The target was a DUF4065 domain-containing protein from Pedobacter, possibly one domain of it, with the sequence: MISYQFDKDKANAALLYISREISDADGMSDKYAALKILYFAEKKHLVEFGRLITNDRFAALKFGPVPSSSYDLLDYGASFTQIDNKKVIPNEEPNLKKLSKSDILCLDESIKENKELTFGELKKKSHDKAYHNAFDNGIQWLSIEDIAIQEGADPSLIGYIKEYYQAVNLSKCLTN

The starting design was a 64-residue, three-helix minibinder with the sequence: RLFMRFAKAARNPDLTVEELEEALKKLAEFFKEYFGDGDDSNVEDNPAYIQLKKLLEKAKEEKQ

Predicted starting complex, target first:
Amino acid sequence: MISYQFDKDKANAALLYISREISDADGMSDKYAALKILYFAEKKHLVEFGRLITNDRFAALKFGPVPSSSYDLLDYGASFTQIDNKKVIPNEEPNLKKLSKSDILCLDESIKENKELTFGELKKKSHDKAYHNAFDNGIQWLSIEDIAIQEGADPSLIGYIKEYYQAVNLSKCLTN
Amino acid sequence: RLFMRFAKAARNPDLTVEELEEALKKLAEFFKEYFGDGDDSNVEDNPAYIQLKKLLEKAKEEKQ
Repeated sequence: MISYQFDKDKANAALLYISREISDADGMSDKYAALKILYFAEKKHLVEFGRLITNDRFAALKFGPVPSSSYDLLDYGASFTQIDNKKVIPNEEPNLKKLSKSDILCLDESIKENKELTFGELKKKSHDKAYHNAFDNGIQWLSIEDIAIQEGADPSLIGYIKEYYQAVNLSKCLTN
Repeated sequence: RLFMRFAKAARNPDLTVEELEEALKKLAEFFKEYFGDGDDSNVEDNPAYIQLKKLLEKAKEEKQ
């Protein structure tokens, strides 16, 4: 049985890749935009390539889904210089050896589609069905199965994704 | 959808030995093309690959 965990090195590389591509003339990158662009790339990769990029969890927050562990890297990681609560400066080059060709394809597509969107446009776009299934029901985490369904996965891919991404269940780890 | 075909093949009990061998070859080529430089490049750990190998072993036993 395959168990998947958050890939910190991939997430750091992906965030640096996005942040550098969306930086303004002063080298400052919007944290909200970077996190939403990553979320949108993760959805693309899931249905096109059968896995997430970083294996993050997506929290159902007021302003949309958030890659939870990636957000911590953006706020507290050594690769980002904090400007204020909204902006960072990516202070090094992404380690592209951590990103597969398919990771980069999905990141590039998401950046192209979303880098010119406003906060309101990104927020609206991110309030997808998987988000509402979690947020409207007081559930903390978006379902990876729900994301696959909304992105058009067929039953075979949905079944594969269920097998690939086992739910962490503490009672399973402590019994049987 | 590039990966869906392998997920579909891995869930089809009726594929022939020849079809299963072709699916395994194509999945390995897919990994090399799209995942070859990443930490997740080992196709032998992929659940679809593992399931296709199981189906192939079963199909070979039934063909004897």

The site spanned three stretches of the target: a helix end and loop from His45 to Arg51, the segment from Ser100 to Leu105, and a loop and helix from Gly152 to Tyr164. All structures were computed, and a model's score for the interface stood in for binding measurements. Each mutant was built on, and compared with, the best design so far, called the working design. Mutated residues always belong to the binder, and the partners named for them belong to the target.

The first mutant, Glu33Lys, replaced a helix 2 glutamate that formed a salt bridge with the target's Lys101. By the model, it was far less likely to bind, and no reliable pose emerged. Reversing the charge probably turned an attraction into a repulsion between two lysines.

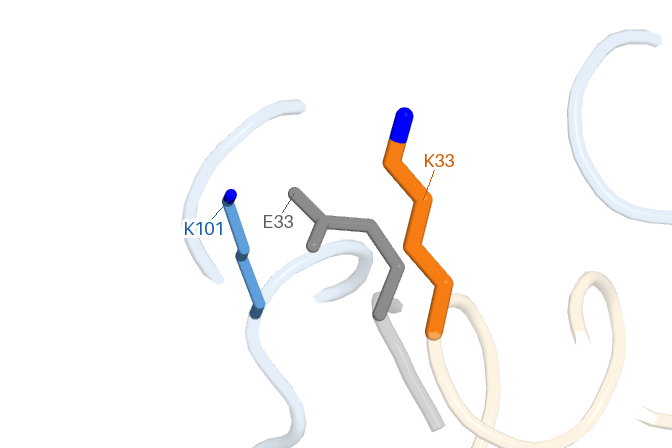
Glu33Lys laid onto the earlier pose beside Lys101, with the old side chain in gray, the new one in orange and target residues in blue. Each close-up shows one of several predicted models, with close polar atoms joined by dashes; the text counts only contacts that most of the models share.

Phe3Ile, Ala7Val, Arg11Lys and Phe35Tyr were made together. In helix 1, Phe3 had packed against Phe49, Gly50 and Tyr160 and made a backbone hydrogen bond with Glu48, Ala7 had touched Ser156, and Arg11 had lain along Ser156 and Gly159 while pairing with Glu163. Phe35, in helix 2, had contacted Phe49 and Ser102. The mutant underperformed badly in silico and could not be placed with confidence. Although each substitution looked conservative, branching near the backbone can strain a helix and an added hydroxyl is costly to bury. No single cause could be assigned.

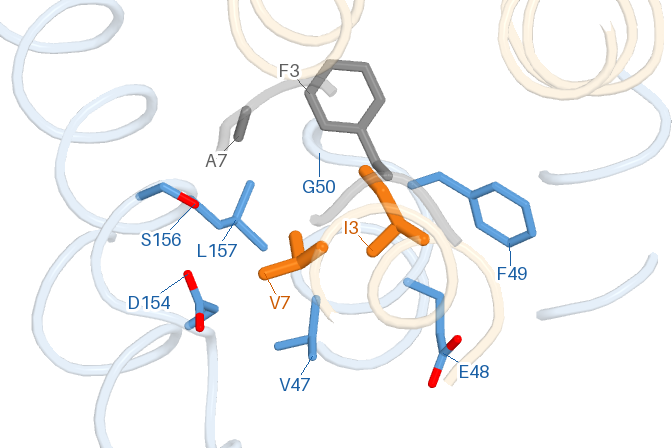
Phe3Ile and Ala7Val, with target residues Glu48, Phe49, Ser156 and Leu157.

Another mutant combined Leu2Arg, Met4Lys, Glu33Trp and Tyr34Ala. Leu2 had rested on Phe49, Met4 on Ala153, Asp154 and Leu157, and Glu33 had paired with Lys101. Tyr34 had packed against Phe49 and Leu105, its backbone hydrogen-bonded to Lys101 and Ser102. The score ranked this mutant far inferior, and its binding mode was uncertain. Removing an aromatic ring and a salt bridge while adding charges at two nonpolar contacts offered several possible explanations.

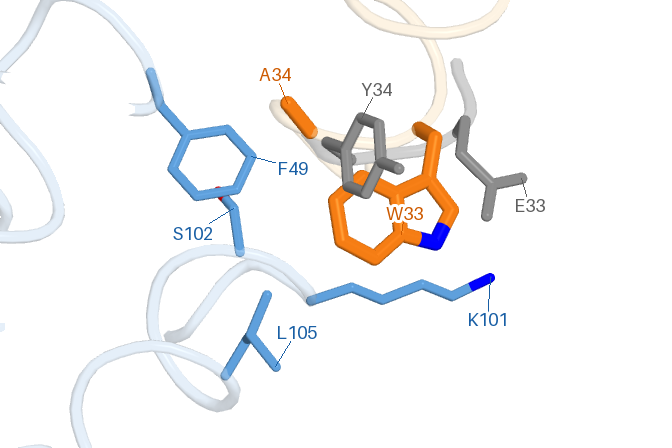
Tyr34Ala and Glu33Trp, with target residues Phe49, Lys101, Ser102 and Leu105.

Phe3Leu and Tyr34Arg, at two aromatic residues that contacted the target's Phe49, were joined by Asp40Glu and Ala48Val. The binder's Asp40, in a loop, had formed salt bridges with Lys10 and Arg51, and its Ala48, in helix 3, had touched Tyr160. The model judged binding much less likely and gave no dependable pose. An arginine close to Lys101 may have been a poor substitute for the tyrosine ring, but its effect was not isolated.

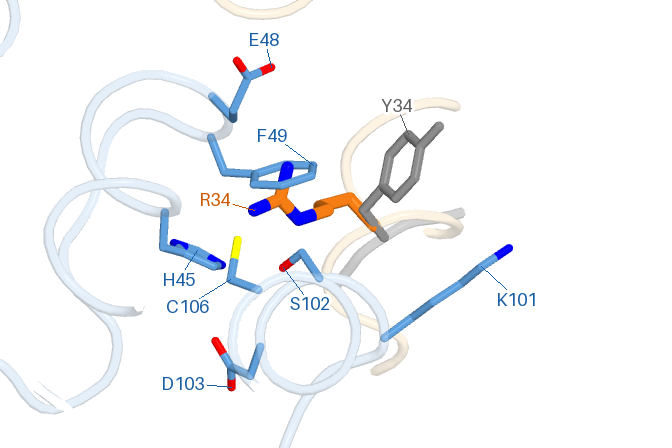
Tyr34Arg laid onto the earlier pose, with target residues Glu48, Phe49, Lys101 and Ser102.

Phe35Ile, made alone, replaced the ring that packed against the target's Phe49 and Ser102. This mutant was markedly inferior by the score, with no trustworthy placement. Isoleucine is also hydrophobic, so the result suggested that the position depended on the reach and flat shape of phenylalanine.

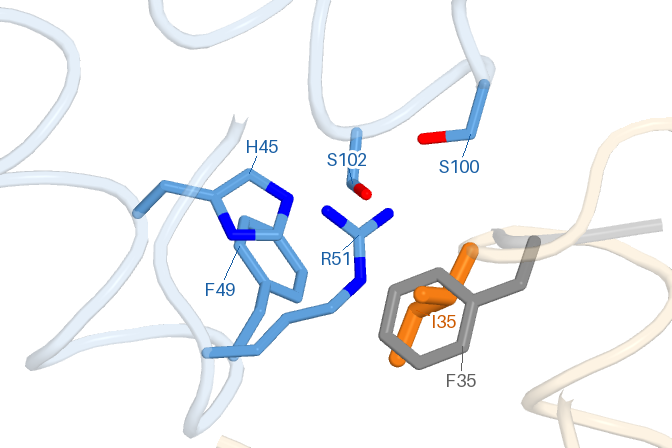
Phe35Ile, with target residues His45, Phe49, Arg51 and Ser102.

Glu33Asp, Phe35Asp, Asn46Phe and Ala48Val were then combined. Glu33 had paired with Lys101, Phe35 had contacted Phe49 and Ser102, the loop residue Asn46 had hydrogen-bonded to Tyr160, and Ala48 had packed against that same tyrosine. In silico, the mutant underperformed by a wide margin, and its pose was unresolved. A carboxylate in place of Phe35 was a plausible contributor, given the isoleucine result, though any of the other mutations may have shared the responsibility.

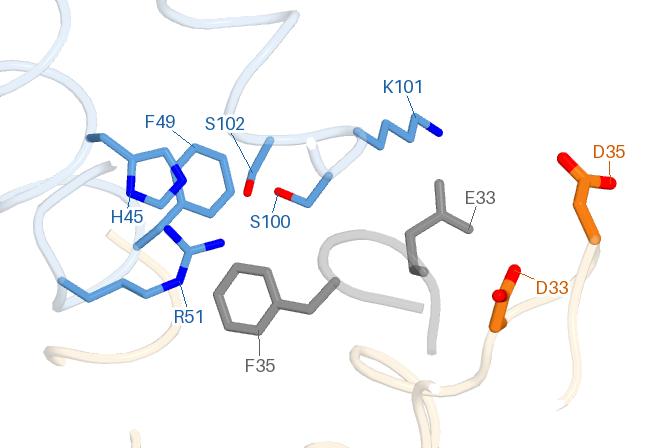
Phe35Asp and Glu33Asp laid onto the earlier pose, with target residues Phe49, Arg51, Lys101 and Ser102.

Ala7Leu enlarged a helix 1 residue that had touched only Ser156. The mutant was about as likely to bind as the working design, by the model, and was not kept. Leucine reached Leu157 and Tyr160 as well as Ser156, while the binder's Pro47 lost its contact with Tyr164. The position evidently had room, but the gain and loss may have cancelled.

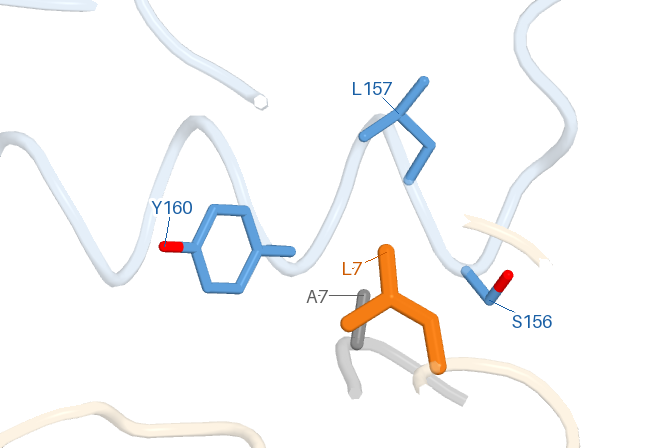
Ala7Leu, with target residues Ser156, Leu157 and Tyr160.

Pro47Phe altered the start of helix 3, where proline packed against the target's Tyr160 and Tyr164. The mutant underperformed severely in silico and yielded no credible complex. Proline suits the first turn of a helix, and its compact ring packs well against aromatic faces. Phenylalanine probably gave up that rigidity and was too bulky for the space.

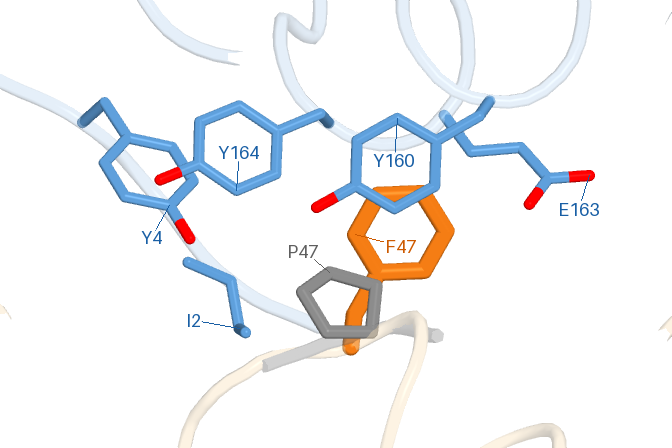
Pro47Phe laid onto the earlier pose, with target residues Tyr160, Glu163 and Tyr164.

Phe3Met replaced the helix 1 ring that lay against Phe49, Gly50 and Tyr160, at a residue whose backbone bonded to Glu48. By the score the mutant was far superior, and it became the working design. Methionine kept the contacts with Phe49 and Tyr160 and added Leu157. The Gly50 contact and the backbone bond were not seen in this structure, nor was the salt bridge from the binder's Asp40 to the target's Lys10. A flexible, unbranched chain probably fitted this hydrophobic cleft better than a rigid ring. Isoleucine and leucine had appeared here only alongside other mutations, so their own effects remained unknown.

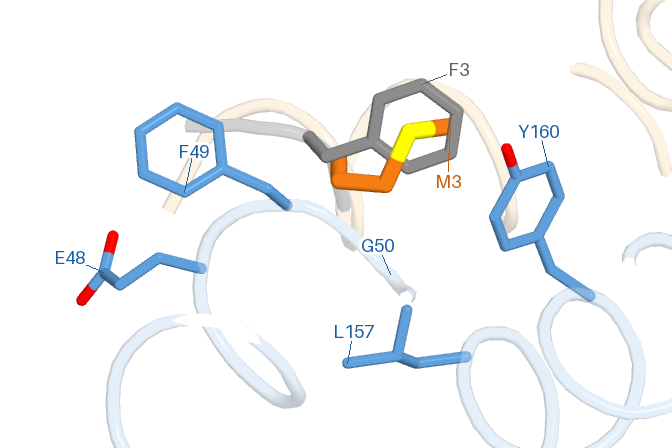
Phe3Met, with target residues Glu48, Phe49, Gly50, Leu157 and Tyr160.

Ala7Ile, Arg11Gln, Glu33Lys and Pro47Ala were introduced on this background. Ala7 had contacted Ser156 and Tyr160, and Arg11 had hydrogen-bonded to the Ser156 backbone, lain along Gly159 and paired with Glu163. Glu33 had only grazed Lys101, while Pro47 had packed against Tyr160, Glu163 and Tyr164. Binding was far less likely, by the model, and no firm pose was found. The set included the charge reversal that had been damaging alone and also removed the arginine's charge, so the individual costs could not be separated.

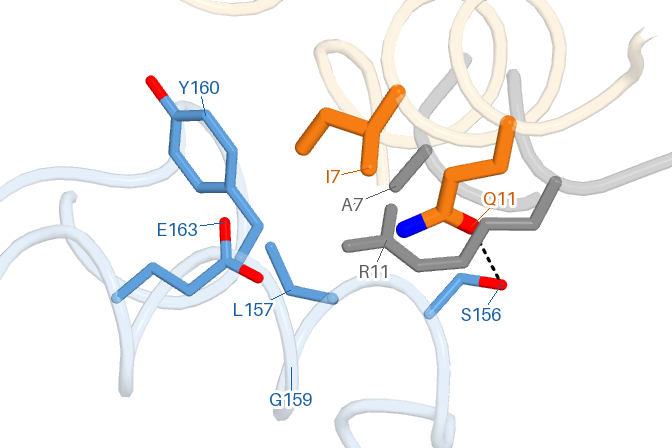
Arg11Gln and Ala7Ile, with target residues Ser156, Gly159, Tyr160 and Glu163.

Met4Val, Asp40Met, Asn46Ala and Pro47Ile made up the next mutant. Met4 had covered Ala153, Asp154 and Leu157, Asp40 had brushed Tyr164, Asn46 had packed against and hydrogen-bonded to Tyr160, and Pro47 had rested on Tyr160, Glu163 and Tyr164. The score placed it far below the working design, without a reliable pose. Losing both the hydrogen bond and the proline may have loosened the hold on Tyr160, although neither change was tested separately.

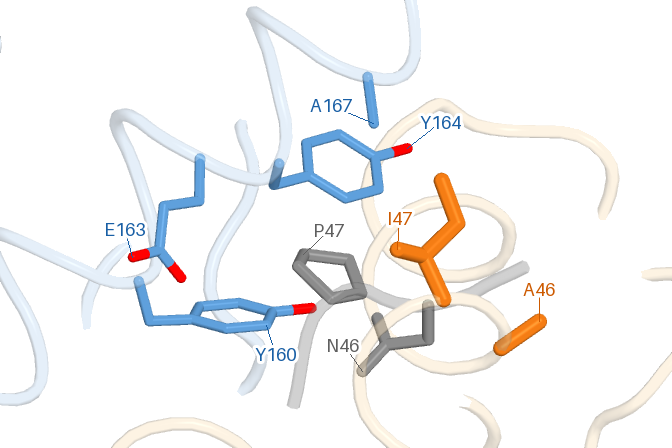
Pro47Ile and Asn46Ala laid onto the earlier pose, with target residues Tyr160, Glu163 and Tyr164.

Asn46Asp changed the loop residue just before helix 3, which packed against and hydrogen-bonded to Tyr160. This mutant outperformed the working design in silico and replaced it. Aspartate preserved both interactions and added a salt bridge with the target's Arg51. Elsewhere, the binder's Leu2 gained packing with Phe49, its Glu33 with Lys101, and its Tyr34 backbone a hydrogen bond to Ser100. The likely advantage was a complementary charge supplied with almost no change in shape.

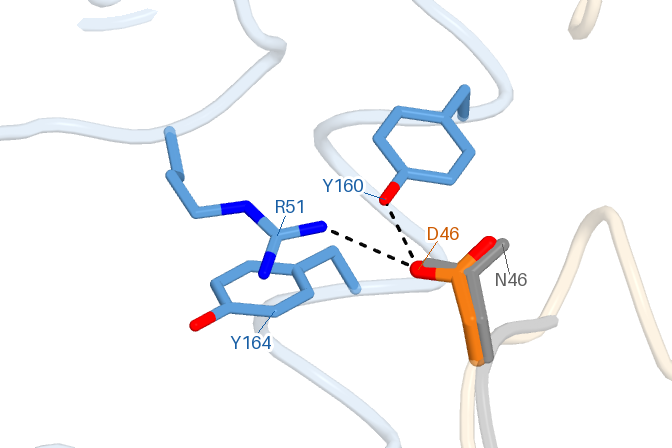
Asn46Asp, with target residues Arg51, Tyr160 and Tyr164.

Lys58Gln affected a helix 3 residue with no consistent target contact. The score was essentially unchanged, and the mutation was not retained. Glutamine made no lasting contact either, as expected for a position away from the interface.

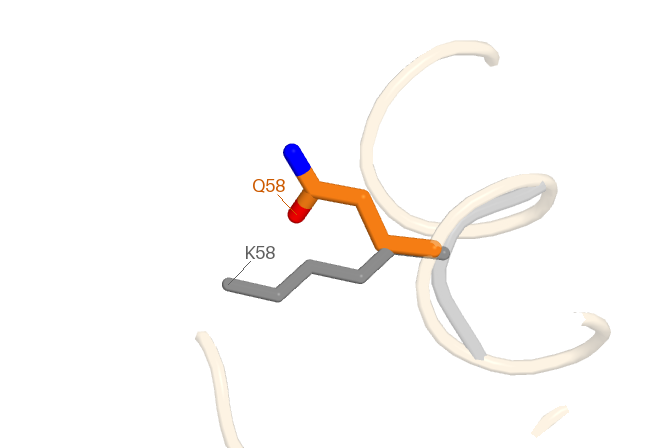
Lys58Gln, with no target residue close enough to be drawn.

Asp39Pro fell in the loop after helix 2, where aspartate had no stable partner in the working design. In silico the mutant performed on a par with that design, which was kept. Proline also stayed out of regular contact, and the loop apparently tolerated both the stiffer backbone and the lost charge.

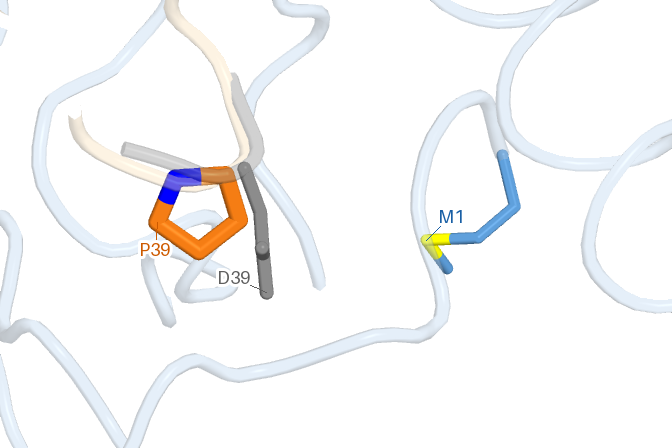
Asp39Pro, with the target's Met1.

Arg1Gly, Met4Gln, Lys8Gln and Ala28Lys were made together. Arg1 had bonded through its backbone to Glu48 and had also hydrogen-bonded to the backbone of Glu151. Met4 had packed against Ala153, Asp154 and Leu157, Lys8 had formed a salt bridge with Asp154, and Ala28, in helix 2, had no persistent contact. The mutant was more likely to bind, by the model, and all four mutations were carried forward. Gln4 still packed against Asp154 and Leu157 and added a hydrogen bond to the Asp154 backbone, and Gln8 hydrogen-bonded to the same residue. Gly1 only skimmed Val47 and Glu48, and Lys28 had no regular partner. The two amides may have suited this polar edge of the site, but no mutation could be credited individually.

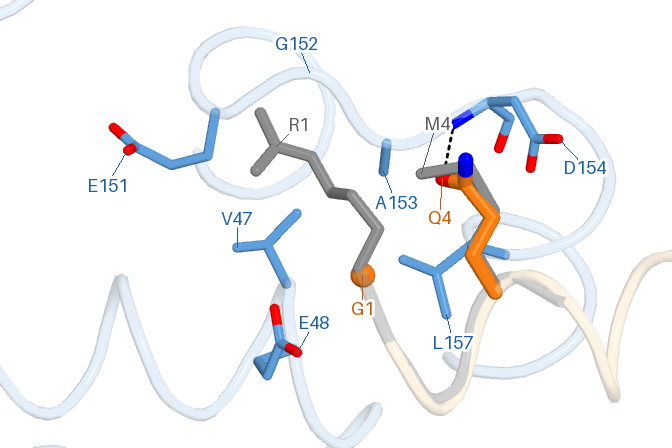
Met4Gln and Arg1Gly, with target residues Val47, Glu48, Glu151, Asp154 and Leu157.

Ala10Ser changed a helix 1 residue that did not regularly touch the target. The model found binding neither more nor less likely to any clear degree, so alanine stayed. The added hydroxyl found no target partner, which probably explained the lack of effect.

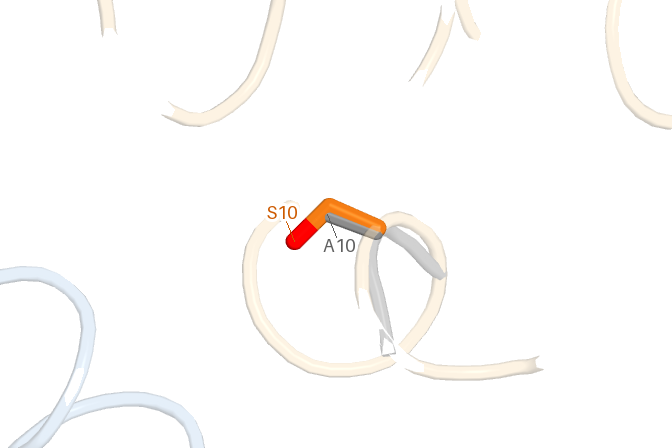
Ala10Ser, with no target residue near enough to be shown.

Ser41Gly removed a loop side chain from a position in marginal contact with the target's Arg51. The mutant was comparable by the score and was not adopted. Glycine made no steady contact, suggesting that the serine had contributed little.

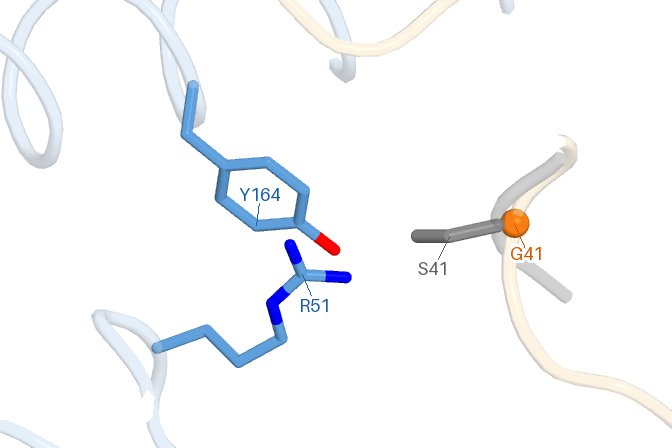
Ser41Gly, with target residues Arg51 and Tyr164.

The best design overall carried Arg1Gly, Phe3Met, Met4Gln, Lys8Gln, Ala28Lys and Asn46Asp. It was far superior to the starting design by the score, and its interface was predicted with confidence. Its sequence was: GLMQRFAQAARNPDLTVEELEEALKKLKEFFKEYFGDGDDSNVEDDPAYIQLKKLLEKAKEEKQ

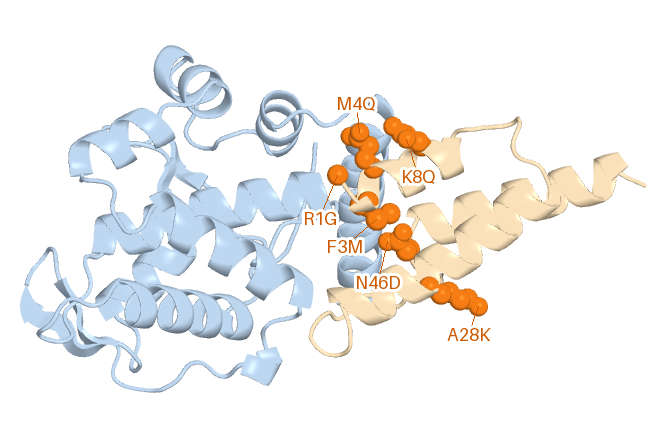
The final complex, with the target in pale blue, the binder in pale orange and side chains that differ from the start as orange spheres.

The predictions favored a binder that surrounded the target's Phe49 and Tyr160 with well-fitted nonpolar side chains. Binder position 3 did best with flexible methionine, which reached both rings and Leu157. Phe35 and compact Pro47 were each supported by a single mutant, while Leu2, Phe30 and Tyr34 completed the packing on Phe49 and Ala7 and Ala48 that on Tyr160. Around this core, the model favored acidic binder residues at 33 and 46, facing the target's Lys101 and Arg51. The best design also paired its Arg11 with Glu163 and its Gln4 and Gln8 with Asp154, although these contacts were never tested singly. The changes to avoid, by these predictions, were a positive charge at 33, loss of the aromatic ring at 35, a bulky ring at 47, and replacing several core contacts at once. Leucine at 7 and the substitutions at peripheral positions 10, 39, 41 and 58 made little predicted difference.